# Side-chain swaps in a minibinder against a Sphingomonadaceae thioesterase

The target is a thioesterase from Sphingomonadaceae.

Target sequence: MGLKDDPARLLRDRYPMRFTTRILYSDMDAFRHLNNGATGRYLEEGRADLNMTVFGEDCMIDPPGGLQLLFATVTIDFIKQAHYPGTVEIATGLTRIGGSSYIIAQAAFQHDVCFALGEAVMVKAIDGRPKALTDDEKARMEGLSIG

Starting binder: SDVKVKVTDIRPYKKDGADFLDIDLDVSAPDGNSKETTRIELGEDYFDVTVTEDDDDYSLSIEIKSKIPLN

Co-folded model of the target and the binder:
């Protein structure tokens, strides 16, 4: 059972966070299709946006207090091909908020067509040990849930 | 979908201190057939990688489980 088997995952409007990026010349393969590795990097950018929104911009560059945001699992489903030249929109939101973990769900679109889906199980850690999400962090996450 | 994907090889390797995975694919599409490689950088923290293809659709699923113990 893949991520695309949930039709709600394919709907751009279900995701609270979005960004658009231009496809770079270096991101295409020999047939002007977007390379799957580049799609993975775009999805990672979307996860970074969500993490900075919840934990602050410094969480990616100079994390305070030994904070680490670690993935337990990352899944990418490549469904269709995207093409250079053009743009990609990455949609990002949350499907689960746990005690020290949270699940990020993502979709990538070109011209209103979903071509990839992502899911990441994330763990908040301090110095390598899982650490509970604070009430403020959970509150910010609730505003980022997939609707 | 008119595009089909077959995994033909999965090749782990190291370069410049990082772990990589190359996934070789045969891609069949209405505009032609091609051989492609999807490269994933695993870093030093991967645990297990699962790659799945679907004969009826262009569908390639990559799942990476962390090597880092979270105890």

All structures here, and all verdicts on whether a swap strengthens, weakens or maintains binding, come from computation rather than measurement.

## I62F and L70V

What happens when binder Ile62, in strand 5, becomes phenylalanine and loop residue Leu70 becomes valine?

Predicted binding is reduced, so the starting design remains the parent, the best design so far. Both positions stay hydrophobic while changing size. Neither design can be placed reliably on the target, so contacts cannot explain the difference.

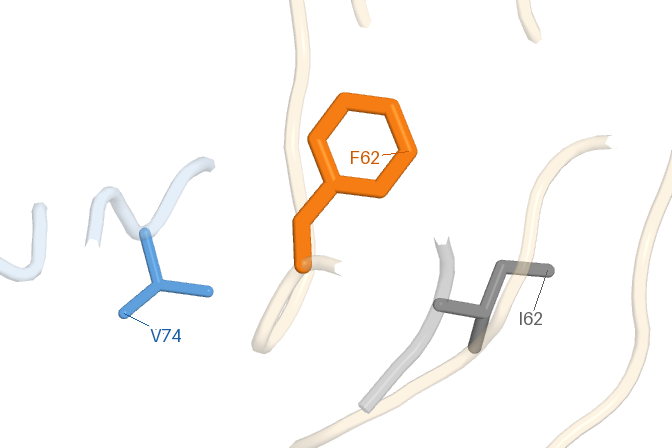
I62F near target Val74, with the old binder laid onto the new pose; the old side chain is gray, the new one orange and the target blue. In every panel, a dashed line is a polar contact in that particular model; only those that persist from model to model count as bonds in the text.

## E36Y and N71M

How does the binder fare with tyrosine for Glu36 in strand 3 and methionine for the terminal Asn71?

It is predicted to bind worse. An acid and an amide give way to greasier groups, but there is no dependable model of what they touch.

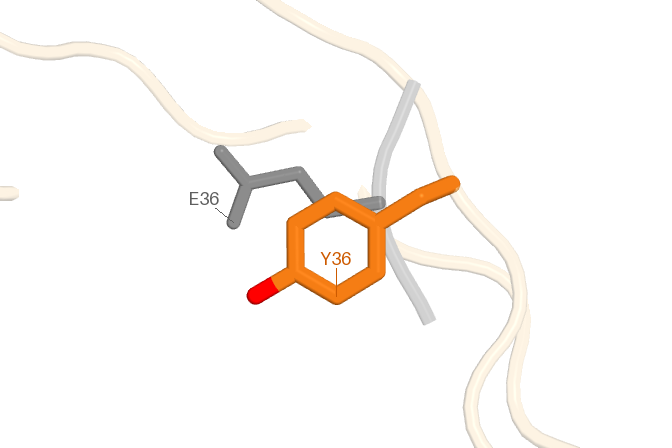
E36Y, with the old binder laid onto the new pose and no target residue near enough to draw.

## I62Y and I64V

What if two isoleucines in binder strand 5 change, Ile62 to tyrosine and Ile64 to valine?

The pair is expected to hurt and is dropped. One side chain gains a ring while the other loses a carbon. The binding geometry remains uncertain, and their effects cannot be separated.

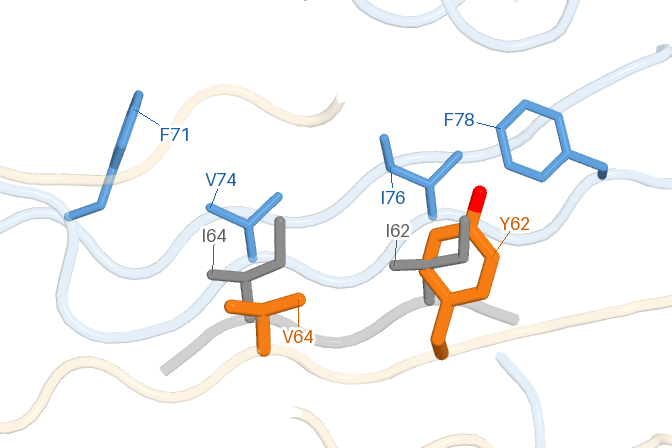
I62Y and I64V with target Phe71, Val74, Ile76 and Phe78.

## S61F and N71M

What follows from phenylalanine at binder Ser61, in strand 5, together with methionine at Asn71?

Predicted binding falls. Both swaps add hydrophobic surface, which generally pays only when buried against a matching patch. No reliable complex emerges to show such a fit.

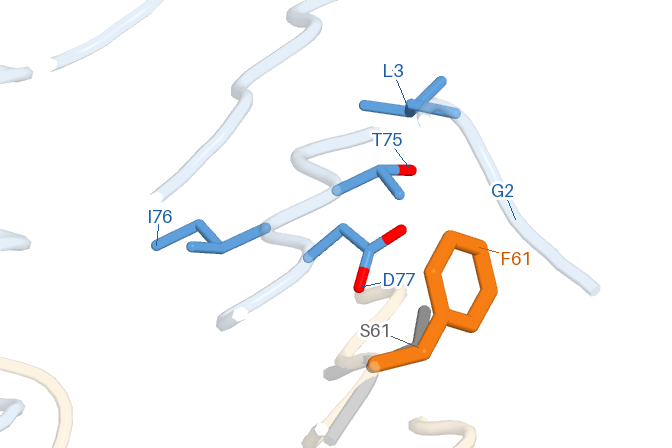
S61F with target Gly2, Leu3, Thr75, Ile76 and Asp77.

## S66V and L70F

Does it help or hurt to turn binder Ser66, in strand 5, into valine and Leu70 into phenylalanine?

It is expected to hurt, and the parent stays. The binder gives up a hydroxyl and gains an aromatic ring, but its placement is too uncertain to suggest a cause.

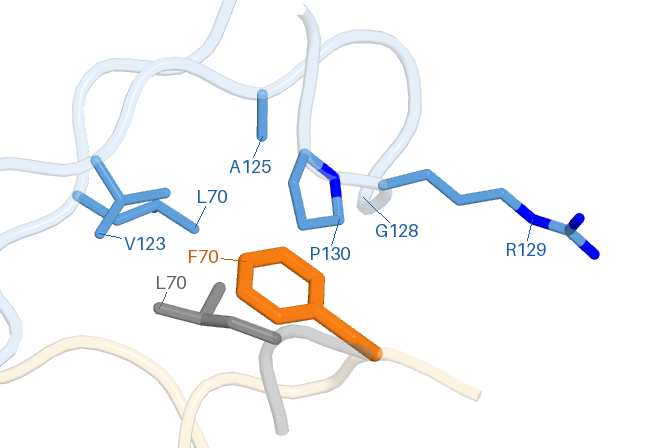
Binder swap L70F among target Leu70, Val123, Gly128 and Arg129.

## V3E and I64Q

How does the binder respond to glutamate at loop residue Val3 and glutamine at Ile64?

This variant is predicted to bind worse. Both swaps replace hydrocarbon with polar groups, and again no trustworthy interface is available to interpret.

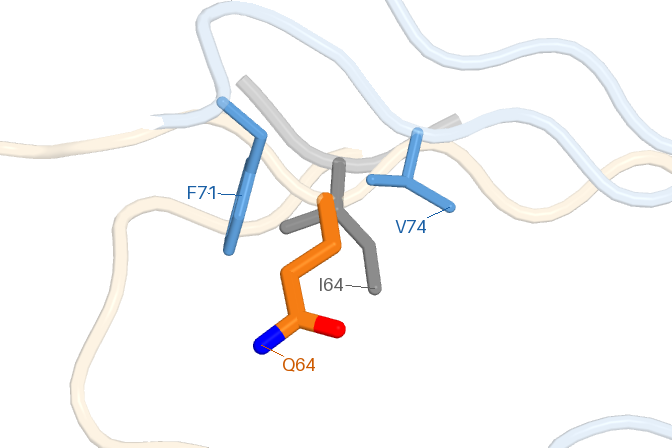
I64Q beside target Phe71 and Val74.

## S34N and Y58E

What comes of changing binder Ser34, in strand 3, to asparagine and loop residue Tyr58 to glutamate?

Predicted binding is reduced, leaving the starting design as parent. Trading a ring for a negative charge is the bigger chemical change, but without a settled pose neither swap can be blamed.

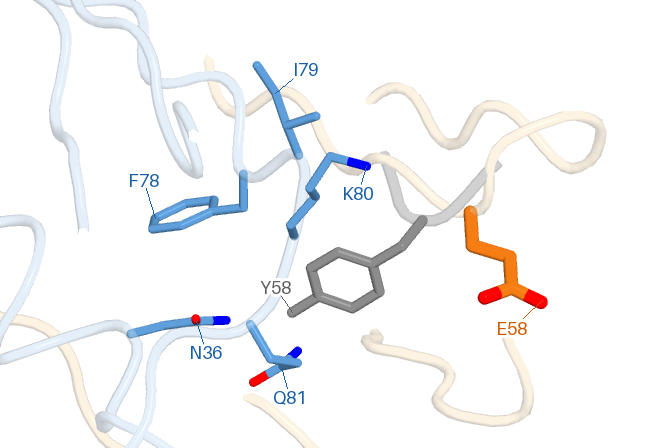
Y58E with target Asn36 and Phe78 through Gln81.

## V3E and I64V

What if glutamate at binder position 3 is paired with valine at position 64?

The design is predicted to bind far better and becomes the parent. It now takes a well-defined position, with binder strand 5 running along a target strand. Backbone hydrogen bonds join binder Val64, Ile62 and Leu60 to target Val74, Ile76 and Phe78, respectively. Binder Glu3 only grazes target Gln81.

This design differs from the V3E and I64Q variant only at position 64, so valine is clearly preferred to glutamine there. Isoleucine can make the same backbone bond, so any advantage over it may lie in valine's smaller size. Glu3 could still contribute, since I64V fares poorly when its partner is I62Y.

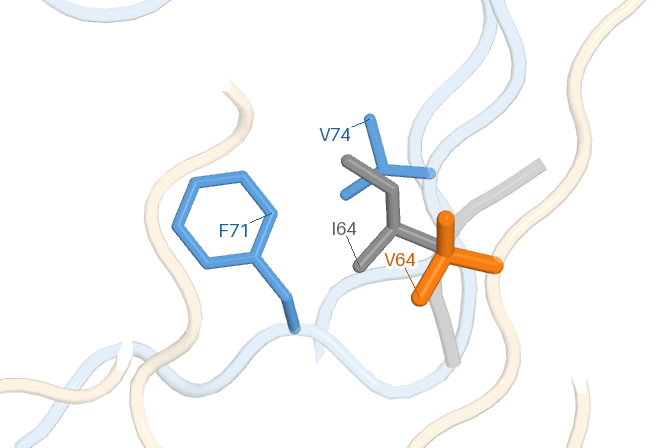
I64V beside target Phe71 and Val74.

## Y58Q and E63D

How does this parent respond to glutamine at Tyr58 and aspartate at Glu63 in strand 5?

Predicted binding drops sharply, and the defined pose is lost. In the parent, binder Tyr58 hydrogen-bonds to target Asn36 and lies against target Phe78, Ile79, Lys80 and Gln81. Binder Glu63 rests on target Thr73 and Thr75. Glutamine lacks the broad ring and aspartate has less reach than glutamate, so either swap could remove useful contact.

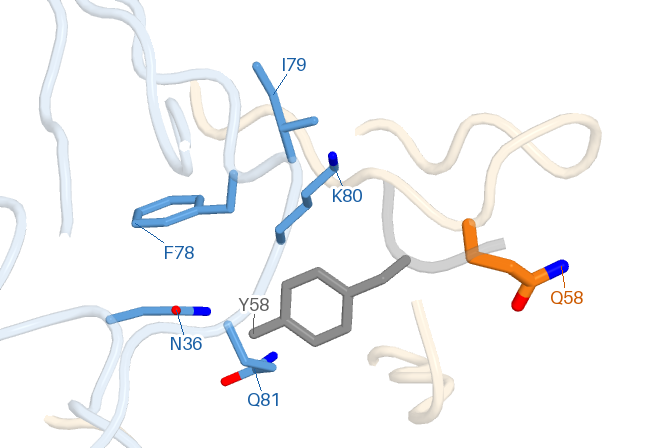
Y58Q with target Asn36 and Phe78 through Gln81.

## E36F and V64I

What happens if binder Glu36 becomes phenylalanine while Val64 returns to isoleucine?

The variant is predicted to bind far worse and cannot be placed with confidence. Although binder Glu36 sits near the like charge of target Asp29, it contacts target Asn35 and hydrogen-bonds to both the backbone and side chain of target Asn36. A phenyl ring cannot supply those bonds. The extra carbon at position 64 may also cost something.

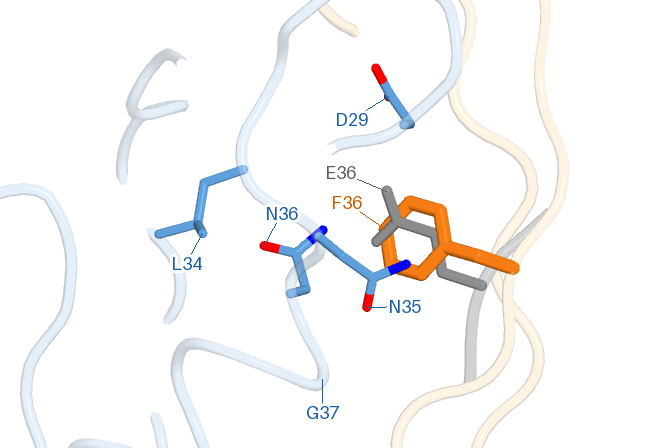
E36F, laid onto the parent's pose, near target Asp29, Asn35 and Asn36.

## I40K and I62V

What is the effect of lysine at binder Ile40, in strand 3, with valine at Ile62?

The pair is expected to hurt greatly, leaving no clear binding mode. Binder Ile40 nestles against target Val74 and Ile76, a hydrophobic patch where a charge would probably be costly. Valine could in principle keep the backbone bond from binder Ile62 to target Ile76, but its effect alone is untested.

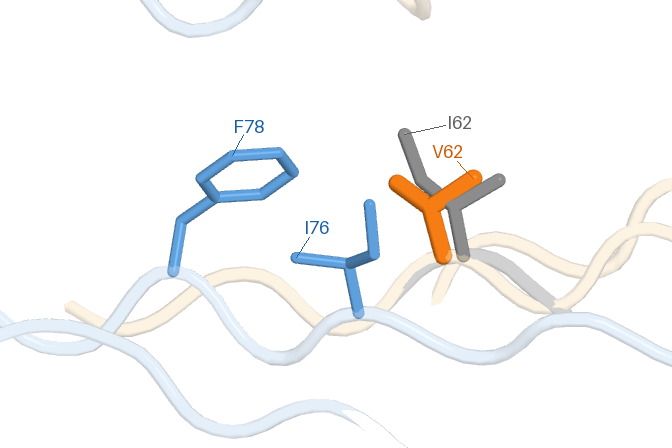
I62V beside target Ile76 and Phe78.

## Y58N and S61P

How do asparagine at binder Tyr58 and proline at Ser61 affect the design?

Predicted binding is much reduced, and the pose becomes uncertain. Asparagine is too small to cover the surface that Tyr58 does. Proline removes the hydroxyl of a serine that hydrogen-bonds to target Asp77, and its constrained backbone may distort the pairing strand.

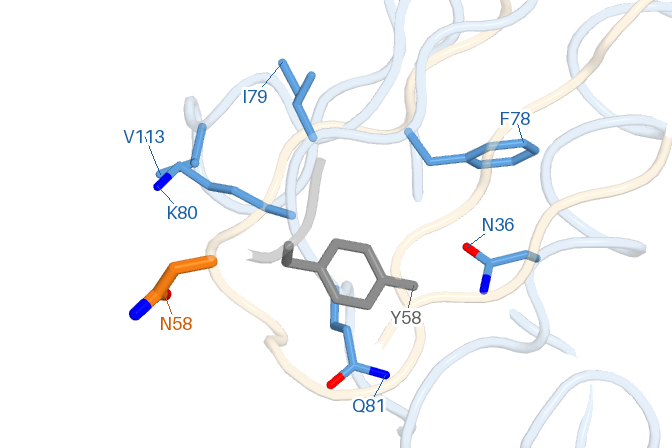
Y58N, laid onto the parent's pose, with target Asn36, Phe78 through Gln81 and Val113.

## T38I and L60E

What if binder Thr38, in strand 3, becomes isoleucine and Leu60, in strand 5, becomes glutamate?

The result is predicted to bind far worse, with no reliable placement, so the parent stands. Both original residues lean on target Phe78, and Leu60 also bonds to its backbone. A carboxylate is plausibly a poor neighbor for that ring, though the bulkier isoleucine might also crowd it.

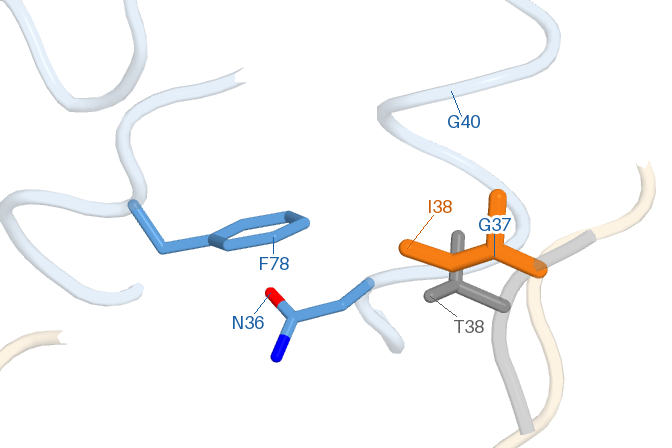
T38I with target Asn36, Gly37, Gly40 and Phe78.

## A29S and D31Y

What results from serine at binder Ala29, in strand 2, and tyrosine at loop residue Asp31?

Predicted binding is improved, and both swaps pass into the new parent. Binder Asp31 hydrogen-bonds to target His33, whereas Tyr31 settles against target Phe31, ring against ring. Binder position 29 stays marginal, brushing target His33 and Gln81 before and Phe31 after.

Contacts also appear farther away. Binder Arg39 forms a salt bridge with target Glu44, while binder Glu41 lies against target Phe71 and binder Gly43 bonds to that residue's backbone. The gain may reflect both the aromatic contact and this wider fit, and neither swap can claim it alone.

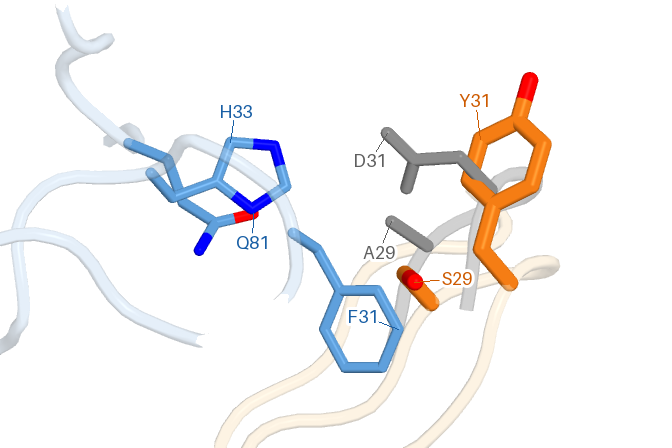
A29S and D31Y with target Phe31, His33 and Gln81.

## E41K and G43F

How does the binder fare with lysine for Glu41 in strand 3 and phenylalanine for loop residue Gly43?

It is predicted to bind worse than the parent. Binder Phe43 meets target Leu70 and Phe71 but loses glycine's backbone bond, and binder Lys41 hardly reaches target Phe71. Also gone are the Arg39 salt bridge, binder Thr38's contact with target Phe78 and binder Ser66's hydrogen bond to the target Phe71 backbone. The new hydrophobic contacts, including binder Leu70 against target Val123, apparently do not make up for these losses.

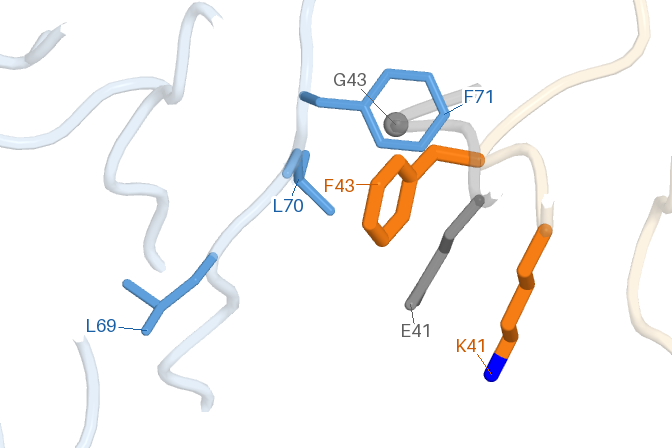
E41K and G43F near target Leu69, Leu70 and Phe71.

## R39N and G43R

What happens when binder Arg39, in strand 3, becomes asparagine and Gly43 becomes arginine?

Predicted binding is reduced. Neutral Asn39 cannot keep the salt bridge and only skims target Glu44. Binder Arg43 touches target Leu70, but target Phe71 loses both the backbone bond from position 43 and its contact with binder Glu41. Both large replacements for Gly43 lose that bond, suggesting that it depends on glycine's flexibility or small size.

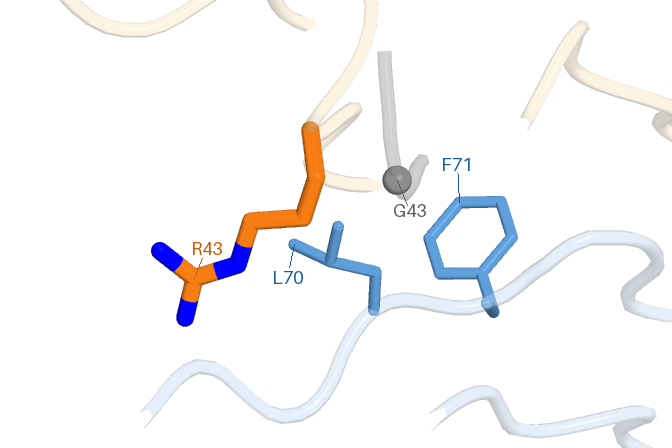
G43R beside target Leu70 and Phe71.

## V64I and P69L

What follows from isoleucine at binder Val64 and leucine at loop residue Pro69?

The swaps are expected to hurt badly. Binder Ile64 keeps the backbone bond to target Val74 and adds contact with target Phe71. Binder Leu69 rests on target Ala72, whereas proline only grazes target Gly128.

The other end of the interface rearranges. Binder Leu25, Tyr31 and Glu36 lose their packing against target Asn36, Phe31 and Asn35, respectively. New hydrogen bonds link binder Glu36 to target His33 and Gln81, and binder Thr38 to target Asn36. Added bulk may shift the whole binder. Both rounds containing V64I fare far worse, which points toward valine without isolating it.

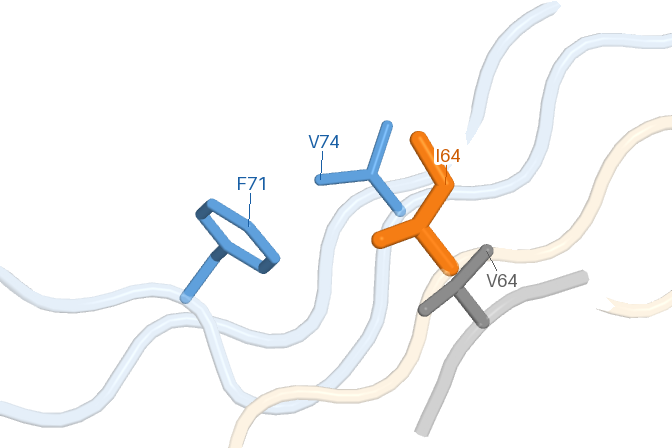
V64I beside target Phe71 and Val74.

## V27I and E36Q

What is the effect of isoleucine at binder Val27, in strand 2, and glutamine at Glu36?

The variant is predicted to bind far worse. Binder Gln36 removes the charge repulsion and hydrogen-bonds to target Asp29 and Asn36, while position 27 remains at the fringe, near target Gln81. Binder Thr38 moves from target Phe78 to Asn36, and binder Ile62 picks up Phe78. Binder Leu25 and Tyr31 lose their contacts with target Asn36 and Phe31. Those losses may matter, but the contacts do not readily explain so large a drop.

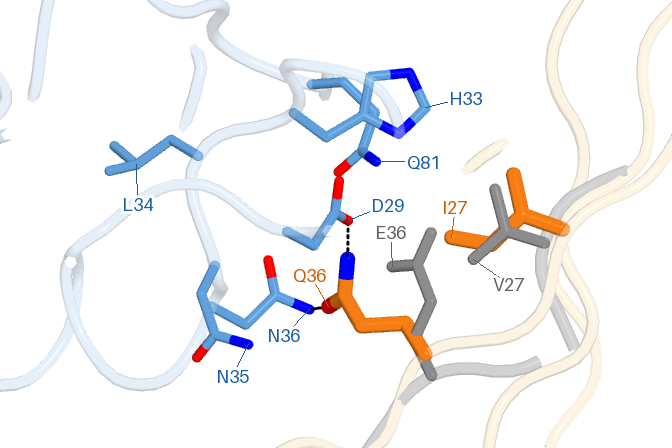
V27I and E36Q, with the old binder laid onto the new pose, near target Asp29, His33, Asn35, Asn36 and Gln81.

## The design with V3E, A29S, D31Y and I64V

The best design overall carries these four swaps. It has a confidently modelled interface and is predicted to bind far better than the start.

Final binder: SDEKVKVTDIRPYKKDGADFLDIDLDVSSPYGNSKETTRIELGEDYFDVTVTEDDDDYSLSIEVKSKIPLN

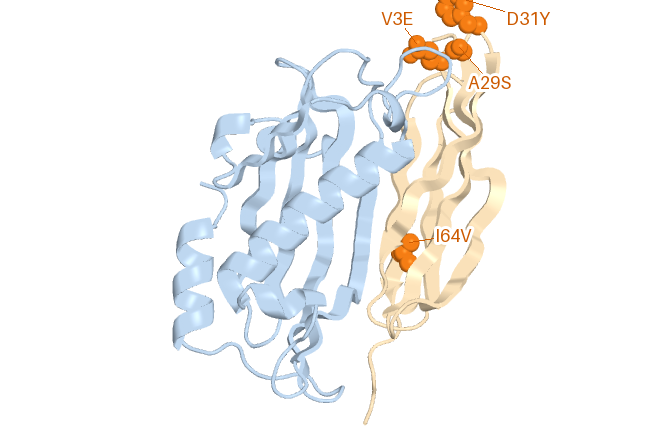
The whole final complex, with the target pale blue, the binder pale orange and side chains that differ from the start as orange spheres.

## What this target wants

The predictions favor a binder strand that pairs with the target backbone from Ala72 to Phe78, here through binder Leu60, Ile62, Val64 and Ser66. Compact valine is the best-supported choice at position 64. Between these residues, binder Ser61 offers a hydrogen bond to target Asp77, and binder Glu63 reaches across target Thr73 and Thr75.

Around that strand, the models favor aromatic rings at binder position 58, against target Ile79 through Gln81, and at position 31, against target Phe31. Binder strand 3 supplies glutamate at 36 for target Asn36, threonine at 38 for Phe78, a positive charge at 39 for Glu44 and a hydrophobic side chain at 40 for Val74. Glycine at binder position 43 accommodates a backbone bond to target Phe71.

Because the swaps come in pairs, most single-position preferences are inferences. With that caution, the predictions argue against charges at binder positions 40 and 60, proline in the pairing strand, loss of the Tyr58 ring, replacement of Glu36 and extra bulk at 43 or 64. They also disfavor gaining a local contact at the expense of the fit elsewhere.